User: How does this starting minibinder sit on its target, an HPF/RaiA family ribosome-associated protein from Noviherbaspirillum saxi?

Target: MGAPFPPEILMKPTIVAKGVKLPQVLRDYVVRRLQFALSHAREAIGAVVVRISDQNGPKGGVDKQCRIQITVPGMPSIIVSSKAGRIAEAIDLCAHRAALAIDRLRSRTRSIEHARFPALDS

Starting binder: SARERRLKAKLWARIKETMERLGGKPEDAAEIFDIAVREISDFREENLEKHFKQIEESIKAYVAEQQ

Folding the sequences together gives this model.
Amino acid sequence: MGAPFPPEILMKPTIVAKGVKLPQVLRDYVVRRLQFALSHAREAIGAVVVRISDQNGPKGGVDKQCRIQITVPGMPSIIVSSKAGRIAEAIDLCAHRAALAIDRLRSRTRSIEHARFPALDS
Amino acid sequence: SARERRLKAKLWARIKETMERLGGKPEDAAEIFDIAVREISDFREENLEKHFKQIEESIKAYVAEQQ
Repeated sequence: MGAPFPPEILMKPTIVAKGVKLPQVLRDYVVRRLQFALSHAREAIGAVVVRISDQNGPKGGVDKQCRIQITVPGMPSIIVSSKAGRIAEAIDLCAHRAALAIDRLRSRTRSIEHARFPALDS
Repeated sequence: SARERRLKAKLWARIKETMERLGGKPEDAAEIFDIAVREISDFREENLEKHFKQIEESIKAYVAEQQ
């Protein structure tokens, strides 16, 4: 257990709903799902904004959208999106995509660092 | 697994019943169930009642907020 990370970055995403009711149970799920998906990289990310919308309202089908924007200091923001028939499903898929995107960014950064500084003689 | 599917069916039935009893909309029960299934990582008989008690509190809050 090392030094604590600033929990407010991952504990308090900004959640915006458009064209859909987003009750507290779903807002709480967003927080928990993002903590699960992003906690391994919390020191690398800043603000998180989650936008949830409903394209067609009461009709069924694949009409719920989730968009997550993550500020990464010193790098372009990560933006991922998803669509699903249920809001929780859209959140889950989008959070998964966000985790993959942050991991790819961290891996790419690590690779650039190694290429710029060739291994020194031992 | 067949055991996991049976336990999920029991959970679904209880969520539906609770939502109806508390005056919630039947279509909203599916969202609560979907959240529950995504968050419960170990569907075991001995844990089901504990999980349901936590879910019942979420249903109460959800129905109250819809009013």

Model: All structures and binding outcomes here are computed predictions, not measurements. On the binder's second helix, Glu31 touches target Leu26, Asp34 meets Arg86, and Ile35 covers Val25, Leu26 and Tyr29. Binder Arg38 and Glu39 both contact target Tyr29 and form salt bridges with Asp92 and Arg32, respectively. On the third helix, Tyr62 rests against target Pro23 and Val25, while Glu65 touches Pro23 and hydrogen-bonds to the Gln24 backbone.

User: With that binder as the template, what about phenylalanine in place of Glu65?

Model: This candidate is far less likely to bind, by the model, and has no reliable pose. Phenylalanine's side chain cannot hydrogen-bond to the target's Gln24 backbone, which may explain the loss.

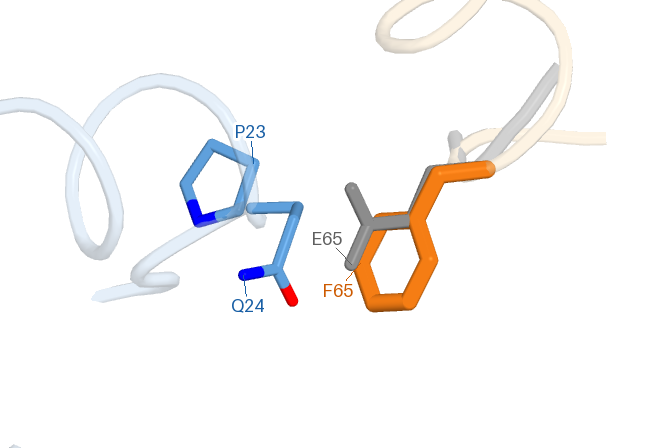
Phenylalanine (orange) in place of Glu65 (gray), overlaid on the template's pose near target Pro23 and Gln24 (blue). Each close-up shows one of several predicted models, with close polar atoms joined by dashes; only those that persist from model to model count as bonds in the text.

User: And aspartate in place of Glu31, glutamine in place of Ile35 and proline in place of Glu65?

Model: Predicted binding becomes much less likely, with no trustworthy placement. Glutamine brings a polar group to the target's hydrophobic Val25 and Leu26, aspartate shortens the reach toward Leu26, and proline can disrupt a helix. Any could contribute.

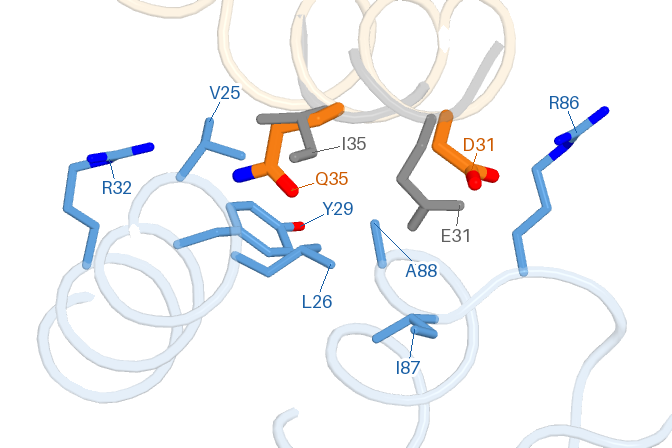
Gln35 and Asp31 overlaid on the template's pose near target Val25, Leu26 and Tyr29.

User: What about glutamate in place of Asp34, aspartate in place of Arg38 and lysine in place of Glu65?

Model: The model finds binding far less likely and settles on no arrangement. Two swaps reverse charges. Notably, binder Asp38 would face target Asp92 and Glu89, plausibly replacing a salt bridge with repulsion.

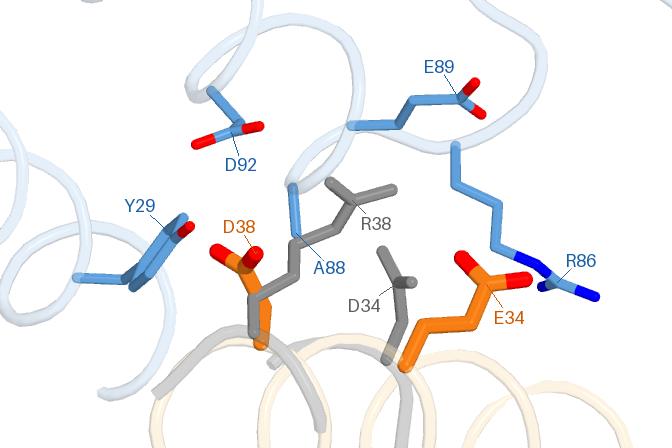
Asp38 and Glu34 overlaid on the template's pose near target Arg86, Glu89 and Asp92.

User: Serine in place of Ala30, with asparagine in place of Glu39?

Model: Binding is much less likely, by the model, and the pose is uncertain. Binder Ala30 only grazes target Arg86, whereas Glu39 pairs with Arg32. Shorter, neutral asparagine cannot keep that salt bridge, though the swaps are not separated.

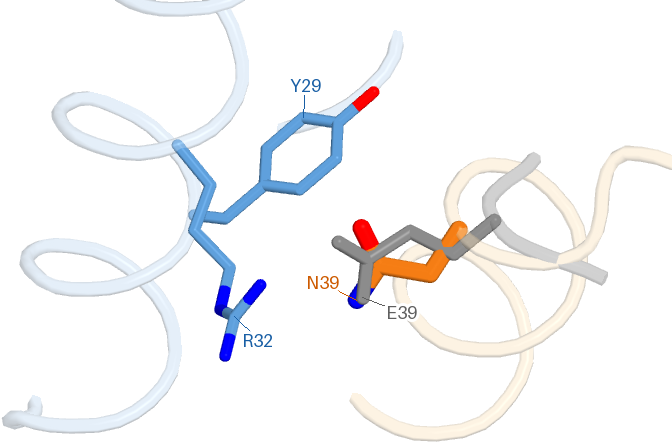
Asparagine in place of Glu39, with target Tyr29 and Arg32.

User: How about serine in place of Asp34?

Model: This candidate is more likely to bind, by the model, and becomes the template. Aspartate lies against target Arg86, while serine just brushes Arg86, Ala88 and Glu89. Binder Arg38 also loses contact with target Tyr29. Fewer contacts hardly explain a gain, but removing a negative charge near target Glu89 may help.

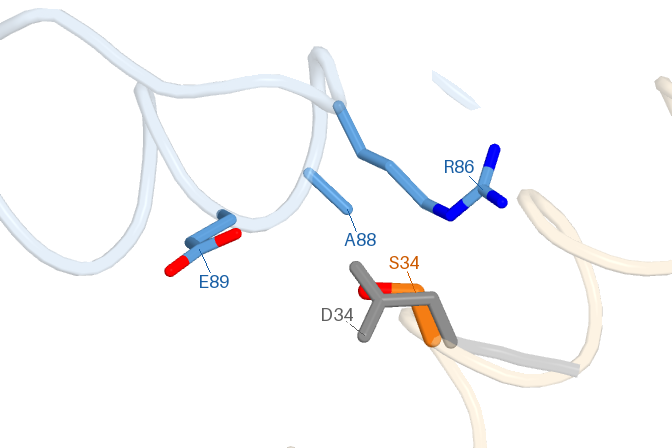
Serine in place of Asp34, with target Arg86, Ala88 and Glu89.

User: Proline in place of Arg44, alanine in place of Ser58 and asparagine in place of Gln66?

Model: The predicted chance of binding falls sharply, leaving no dependable pose. In this template, Arg44 and Ser58 make no consistent target contact and Gln66 only skims target Pro23, so contacts explain little. Proline might distort the binder's loop.

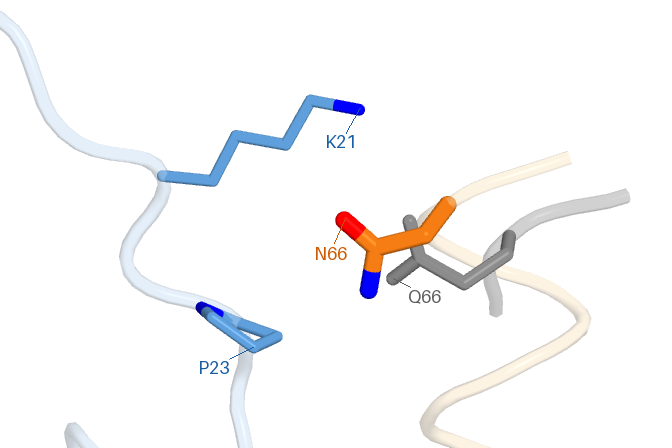
Asparagine in place of Gln66, with target Lys21 and Pro23.

User: What about alanine in place of Ile35 and phenylalanine in place of Tyr62?

Model: The model rates this pair less likely to bind. Ala35 keeps target Leu26 but loses Val25 and Tyr29, while Phe62 adds target Lys21 to Pro23. Binder Ile32, Arg38 and Gln66 gain contacts, but Glu65 loses its hydrogen bond to target Gln24, and Arg38 packs less against Asp92. The losses may outweigh the gains here.

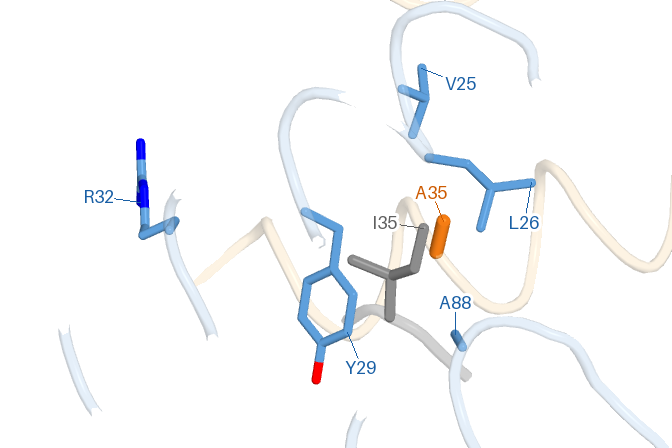
Alanine in place of Ile35, with target Val25, Leu26 and Tyr29.

User: Serine in place of Glu27, glutamine in place of Glu39 and leucine in place of Tyr62?

Model: Binding is less likely in this prediction. Binder position 27 makes no stable contact either way, and Leu62 still meets target Pro23. Gln39 keeps target Tyr29 but gives up the Arg32 salt bridge without a replacement, a possible cause.

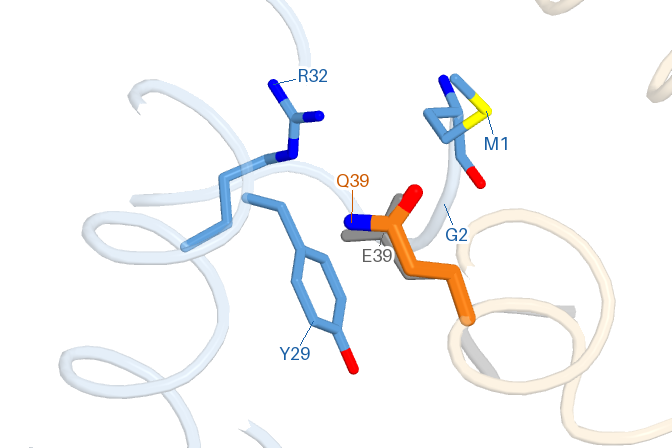
Glutamine in place of Glu39, with target Tyr29 and Arg32.

User: And proline in place of Ser41, with asparagine in place of Gln66?

Model: By the model, this candidate is far less likely to bind, with no convincing pose. Binder Ser41 has no lasting target contact and Gln66 hardly reaches target Pro23, so the contacts leave this unexplained. Both candidates carrying Asn66 also put proline in a loop, confounding the two effects.

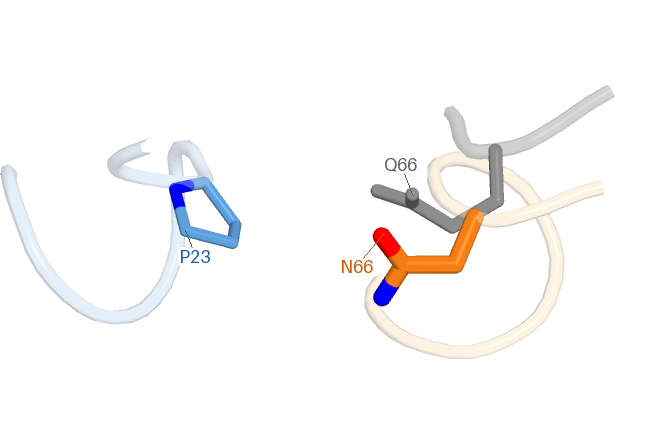
Asparagine in place of Gln66, beside target Pro23.

User: Methionine in place of Arg38 and leucine in place of Glu65?

Model: Together they make predicted binding much less likely, and placement becomes unreliable. These nonpolar side chains can supply neither the salt bridge to target Asp92 nor the hydrogen bond to Gln24, so two polar anchors presumably go at once.

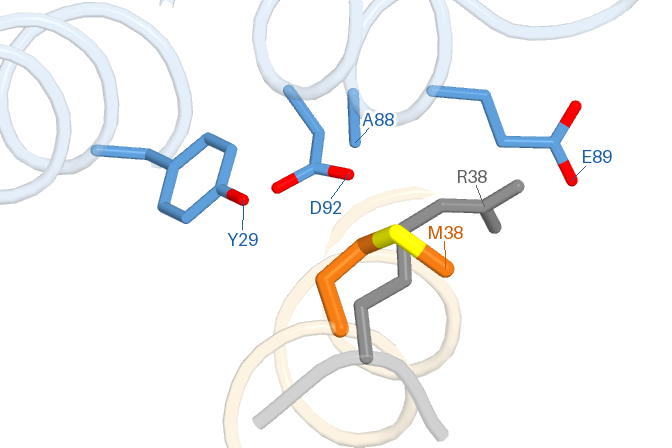
Methionine in place of Arg38, with target Tyr29, Ala88, Glu89 and Asp92.

User: What about aspartate in place of Glu27, tryptophan in place of Arg38 and asparagine in place of Glu39?

Model: This one is far less likely to bind, by the model. Trp38 leaves target Ala88, Glu89 and Asp92 for Tyr29, Arg33 and Phe36. Asn39 offers target Arg32 a hydrogen bond instead of a salt bridge, and Asp27 newly pairs with target Arg86. The new contacts apparently cannot replace the original charge pairs.

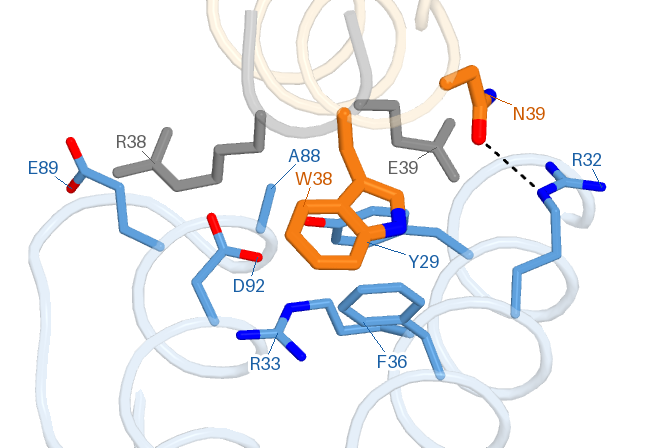
Trp38 and Asn39, with target Tyr29, Arg32, Arg33, Phe36 and Asp92.

User: Leucine in place of Ile35, serine in place of Glu39 and isoleucine in place of Tyr62?

Model: The modelled likelihood of binding drops steeply, and no pose is credible. Serine cannot form the salt bridge to target Arg32. The other swaps stay hydrophobic but change the shapes facing target Val25, Leu26 and Pro23, which may also matter.

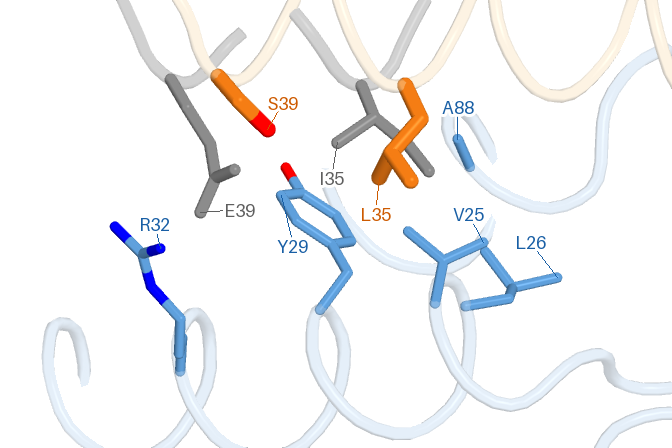
Leu35 and Ser39, with target Val25, Leu26, Tyr29 and Arg32.

User: How about glutamate in place of Lys10, alanine in place of Ile35 and methionine in place of Glu39?

Model: The model makes this candidate more likely to bind, so it becomes the template. Ala35 keeps target Val25 and Leu26 but releases Tyr29. Met39 trades the salt bridge for packing against target Asp28, Tyr29 and Arg32, with a backbone hydrogen bond to Arg32. Binder Glu10 makes no regular contact.

Elsewhere, binder Glu31 gains a salt bridge with target Arg86 and Ile32 reaches Pro23. Binder Arg38 regains target Tyr29 while packing less on Glu89 and Asp92, and Glu65 leaves Pro23. Small alanine and long, flexible methionine may let the helix reseat, though no swap is isolated.

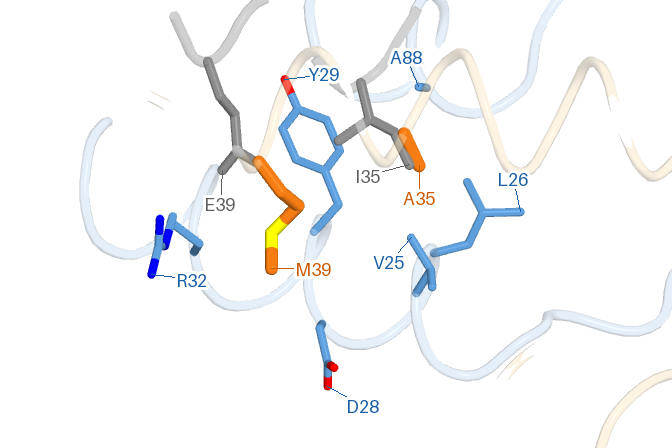
Ala35 and Met39, with target Val25, Leu26, Asp28, Tyr29 and Arg32.

User: Valine in place of Ala36, leucine in place of Ser58 and tryptophan in place of Tyr62?

Model: Binding becomes far less likely, by the model, with the pose unresolved. In this template, Ser58 hydrogen-bonds to the backbone of target Gln24 and Val25, which leucine's side chain cannot do. All three swaps add bulk, possibly crowding target Lys21, Pro23 and Val25.

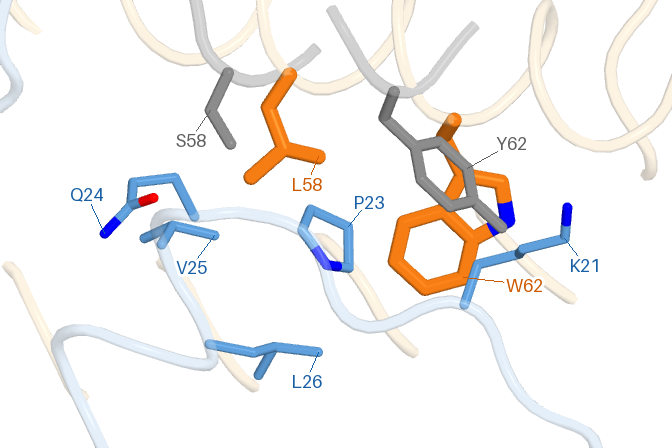
Trp62 and Leu58, with target Lys21, Pro23, Gln24 and Val25.

User: Glutamine in place of Arg38, glutamine in place of Met39 and lysine in place of Tyr62?

Model: Predictions make binding much less likely and give no firm placement. Gln38 lacks the charge to pair with target Asp92, Gln39 replaces methionine's nonpolar surface against Tyr29, and Lys62 brings positive charge toward target Lys21. Each is a plausible cost.

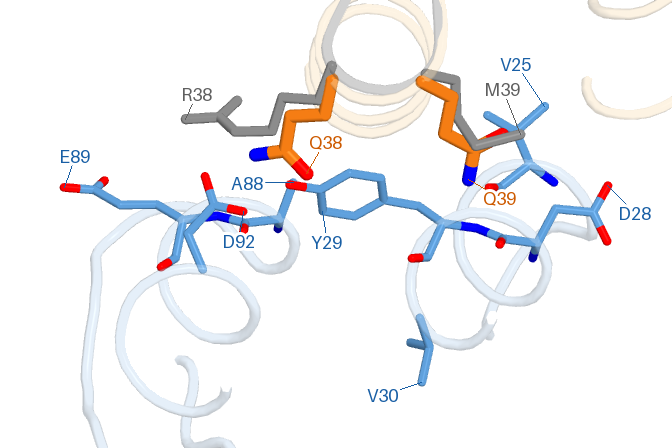
Gln39 and Gln38 overlaid on the template's pose near target Asp28, Tyr29 and Asp92.

User: What about isoleucine in place of Ala35 and glutamate in place of Met39?

Model: Restoring these residues leaves the candidate less likely to bind, by the model. Ile35 regains target Tyr29 and Glu39 the Arg32 salt bridge. Despite some other added contacts, binder Glu31 loses its bridge to target Arg86, Ile32 leaves Pro23 and Arg38 leaves Tyr29. Since Glu10 remains, the Ala35 and Met39 pair appears to matter in its own right.

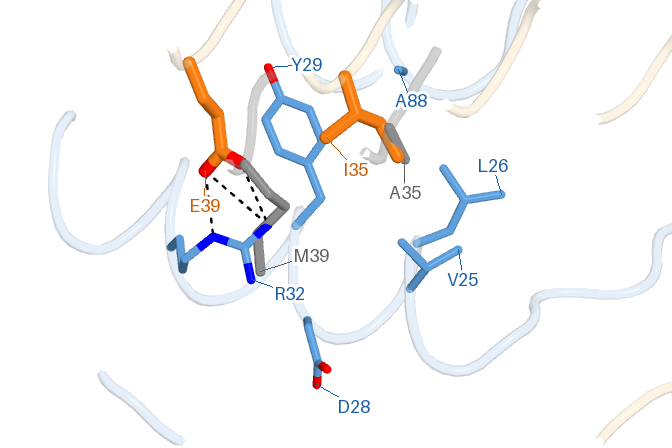
Ile35 and Glu39, with target Val25, Leu26, Tyr29 and Arg32.

User: Tryptophan in place of Phe43, with phenylalanine in place of Tyr62?

Model: Modelled binding is more likely, and this becomes the template. Phe62 adds target Leu22 to Lys21 and Pro23, and binder Ile32 gains target Val25. Dropping the hydroxyl may let the ring settle closer. The binder's loop position 43 has no persistent target contact either way, but could act indirectly. Ala35 and Phe62 fare worse together in an earlier template, so context seems important.

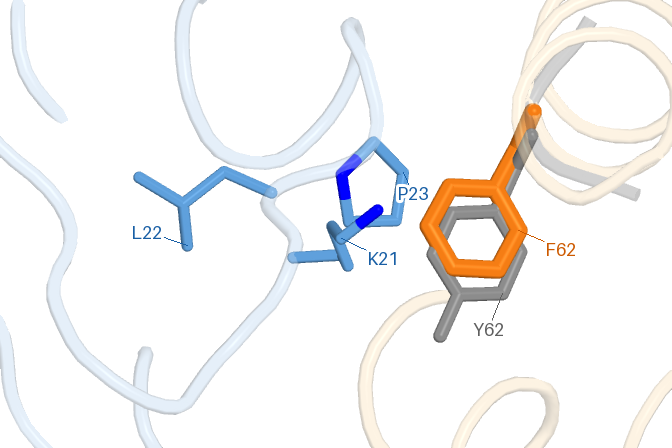
Phenylalanine in place of Tyr62, with target Lys21, Leu22 and Pro23.

User: And isoleucine in place of Met39, with leucine in place of Phe62?

Model: The model considers this candidate less likely to bind. Ile39 keeps target Tyr29 and adds Val25 but loses Asp28 and Arg32, while Leu62 retains only target Lys21. Binder Ser58 gains packing on target Val25 but loses its Gln24 hydrogen bond. Methionine's reach and the ring's breadth seem to offer more than hydrophobicity alone.

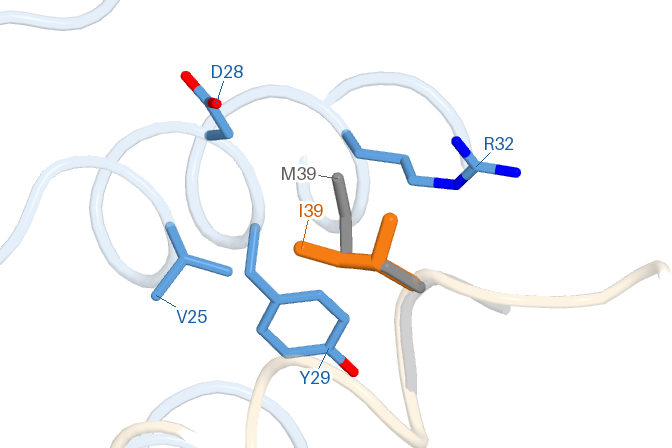
Isoleucine in place of Met39, with target Val25, Asp28, Tyr29 and Arg32.

User: Glutamine in place of Glu31, leucine in place of Ser58 and leucine in place of Phe62?

Model: By the model, binding is far less likely, and no pose can be trusted. Gln31 lacks the charge for target Arg86, Leu58 lacks a hydroxyl for the Gln24 and Val25 backbone, and Leu62 lacks the ring that covers Lys21 through Pro23. Their separate costs are unknown.

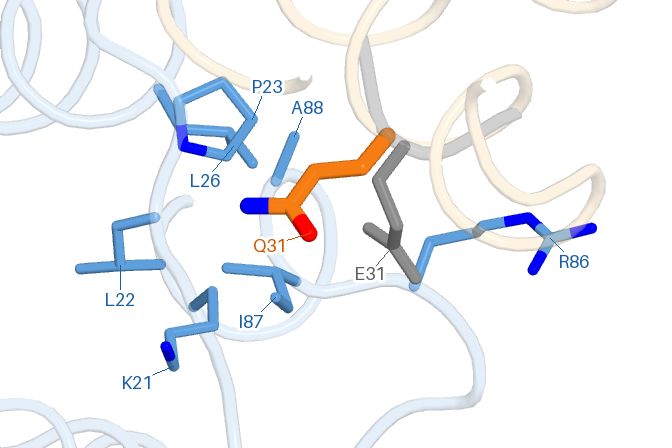
Glutamine in place of Glu31, overlaid on the template's pose near target Arg86 and Ile87.

User: Which design is best overall?

Model: The template carrying Glu10, Ser34, Ala35, Met39, Trp43 and Phe62. By the model, it is far more likely to bind than the starting design, and its predicted interface is confident.

Final binder: SARERRLKAELWARIKETMERLGGKPEDAAEIFSAAVRMISDWREENLEKHFKQIEESIKAFVAEQQ

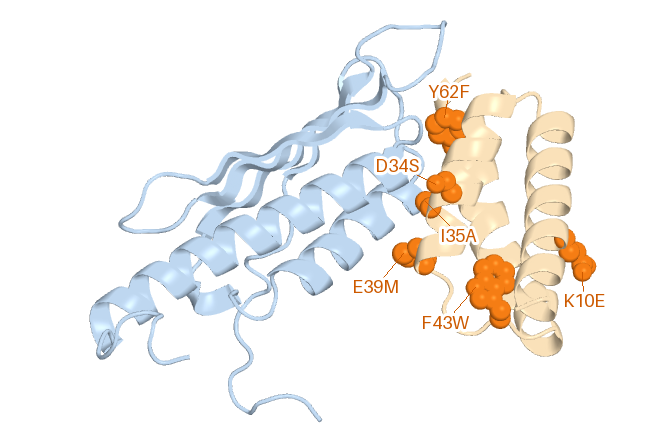
The final complex, with the target pale blue, the binder pale orange and side chains differing from the start as orange spheres.

User: What does this target want from a binder?

Model: The predictions favor a hydrophobic center with polar anchors. Binder Ile32 covers target Pro23 and Val25, and small Ala35 meets Val25 and Leu26. Alongside that alanine, long, flexible Met39 spans target Asp28, Tyr29 and Arg32. The ring of binder Phe62 lies across target Lys21, Leu22 and Pro23.

As anchors, they favor acidic Glu31 for target Arg86 and the Ile87 backbone, basic Arg38 for target Asp92, and Ser58's small hydroxyl side chain for the target's Gln24 and Val25 backbone. At binder position 34, serine is preferred to aspartate.

They disfavor candidates that remove those anchors, replace the aromatic ring at binder position 62, put short polar residues at 39 or introduce proline, although that evidence comes from combined swaps. Phenylalanine at 65 is unfavorable on its own in the starting binder.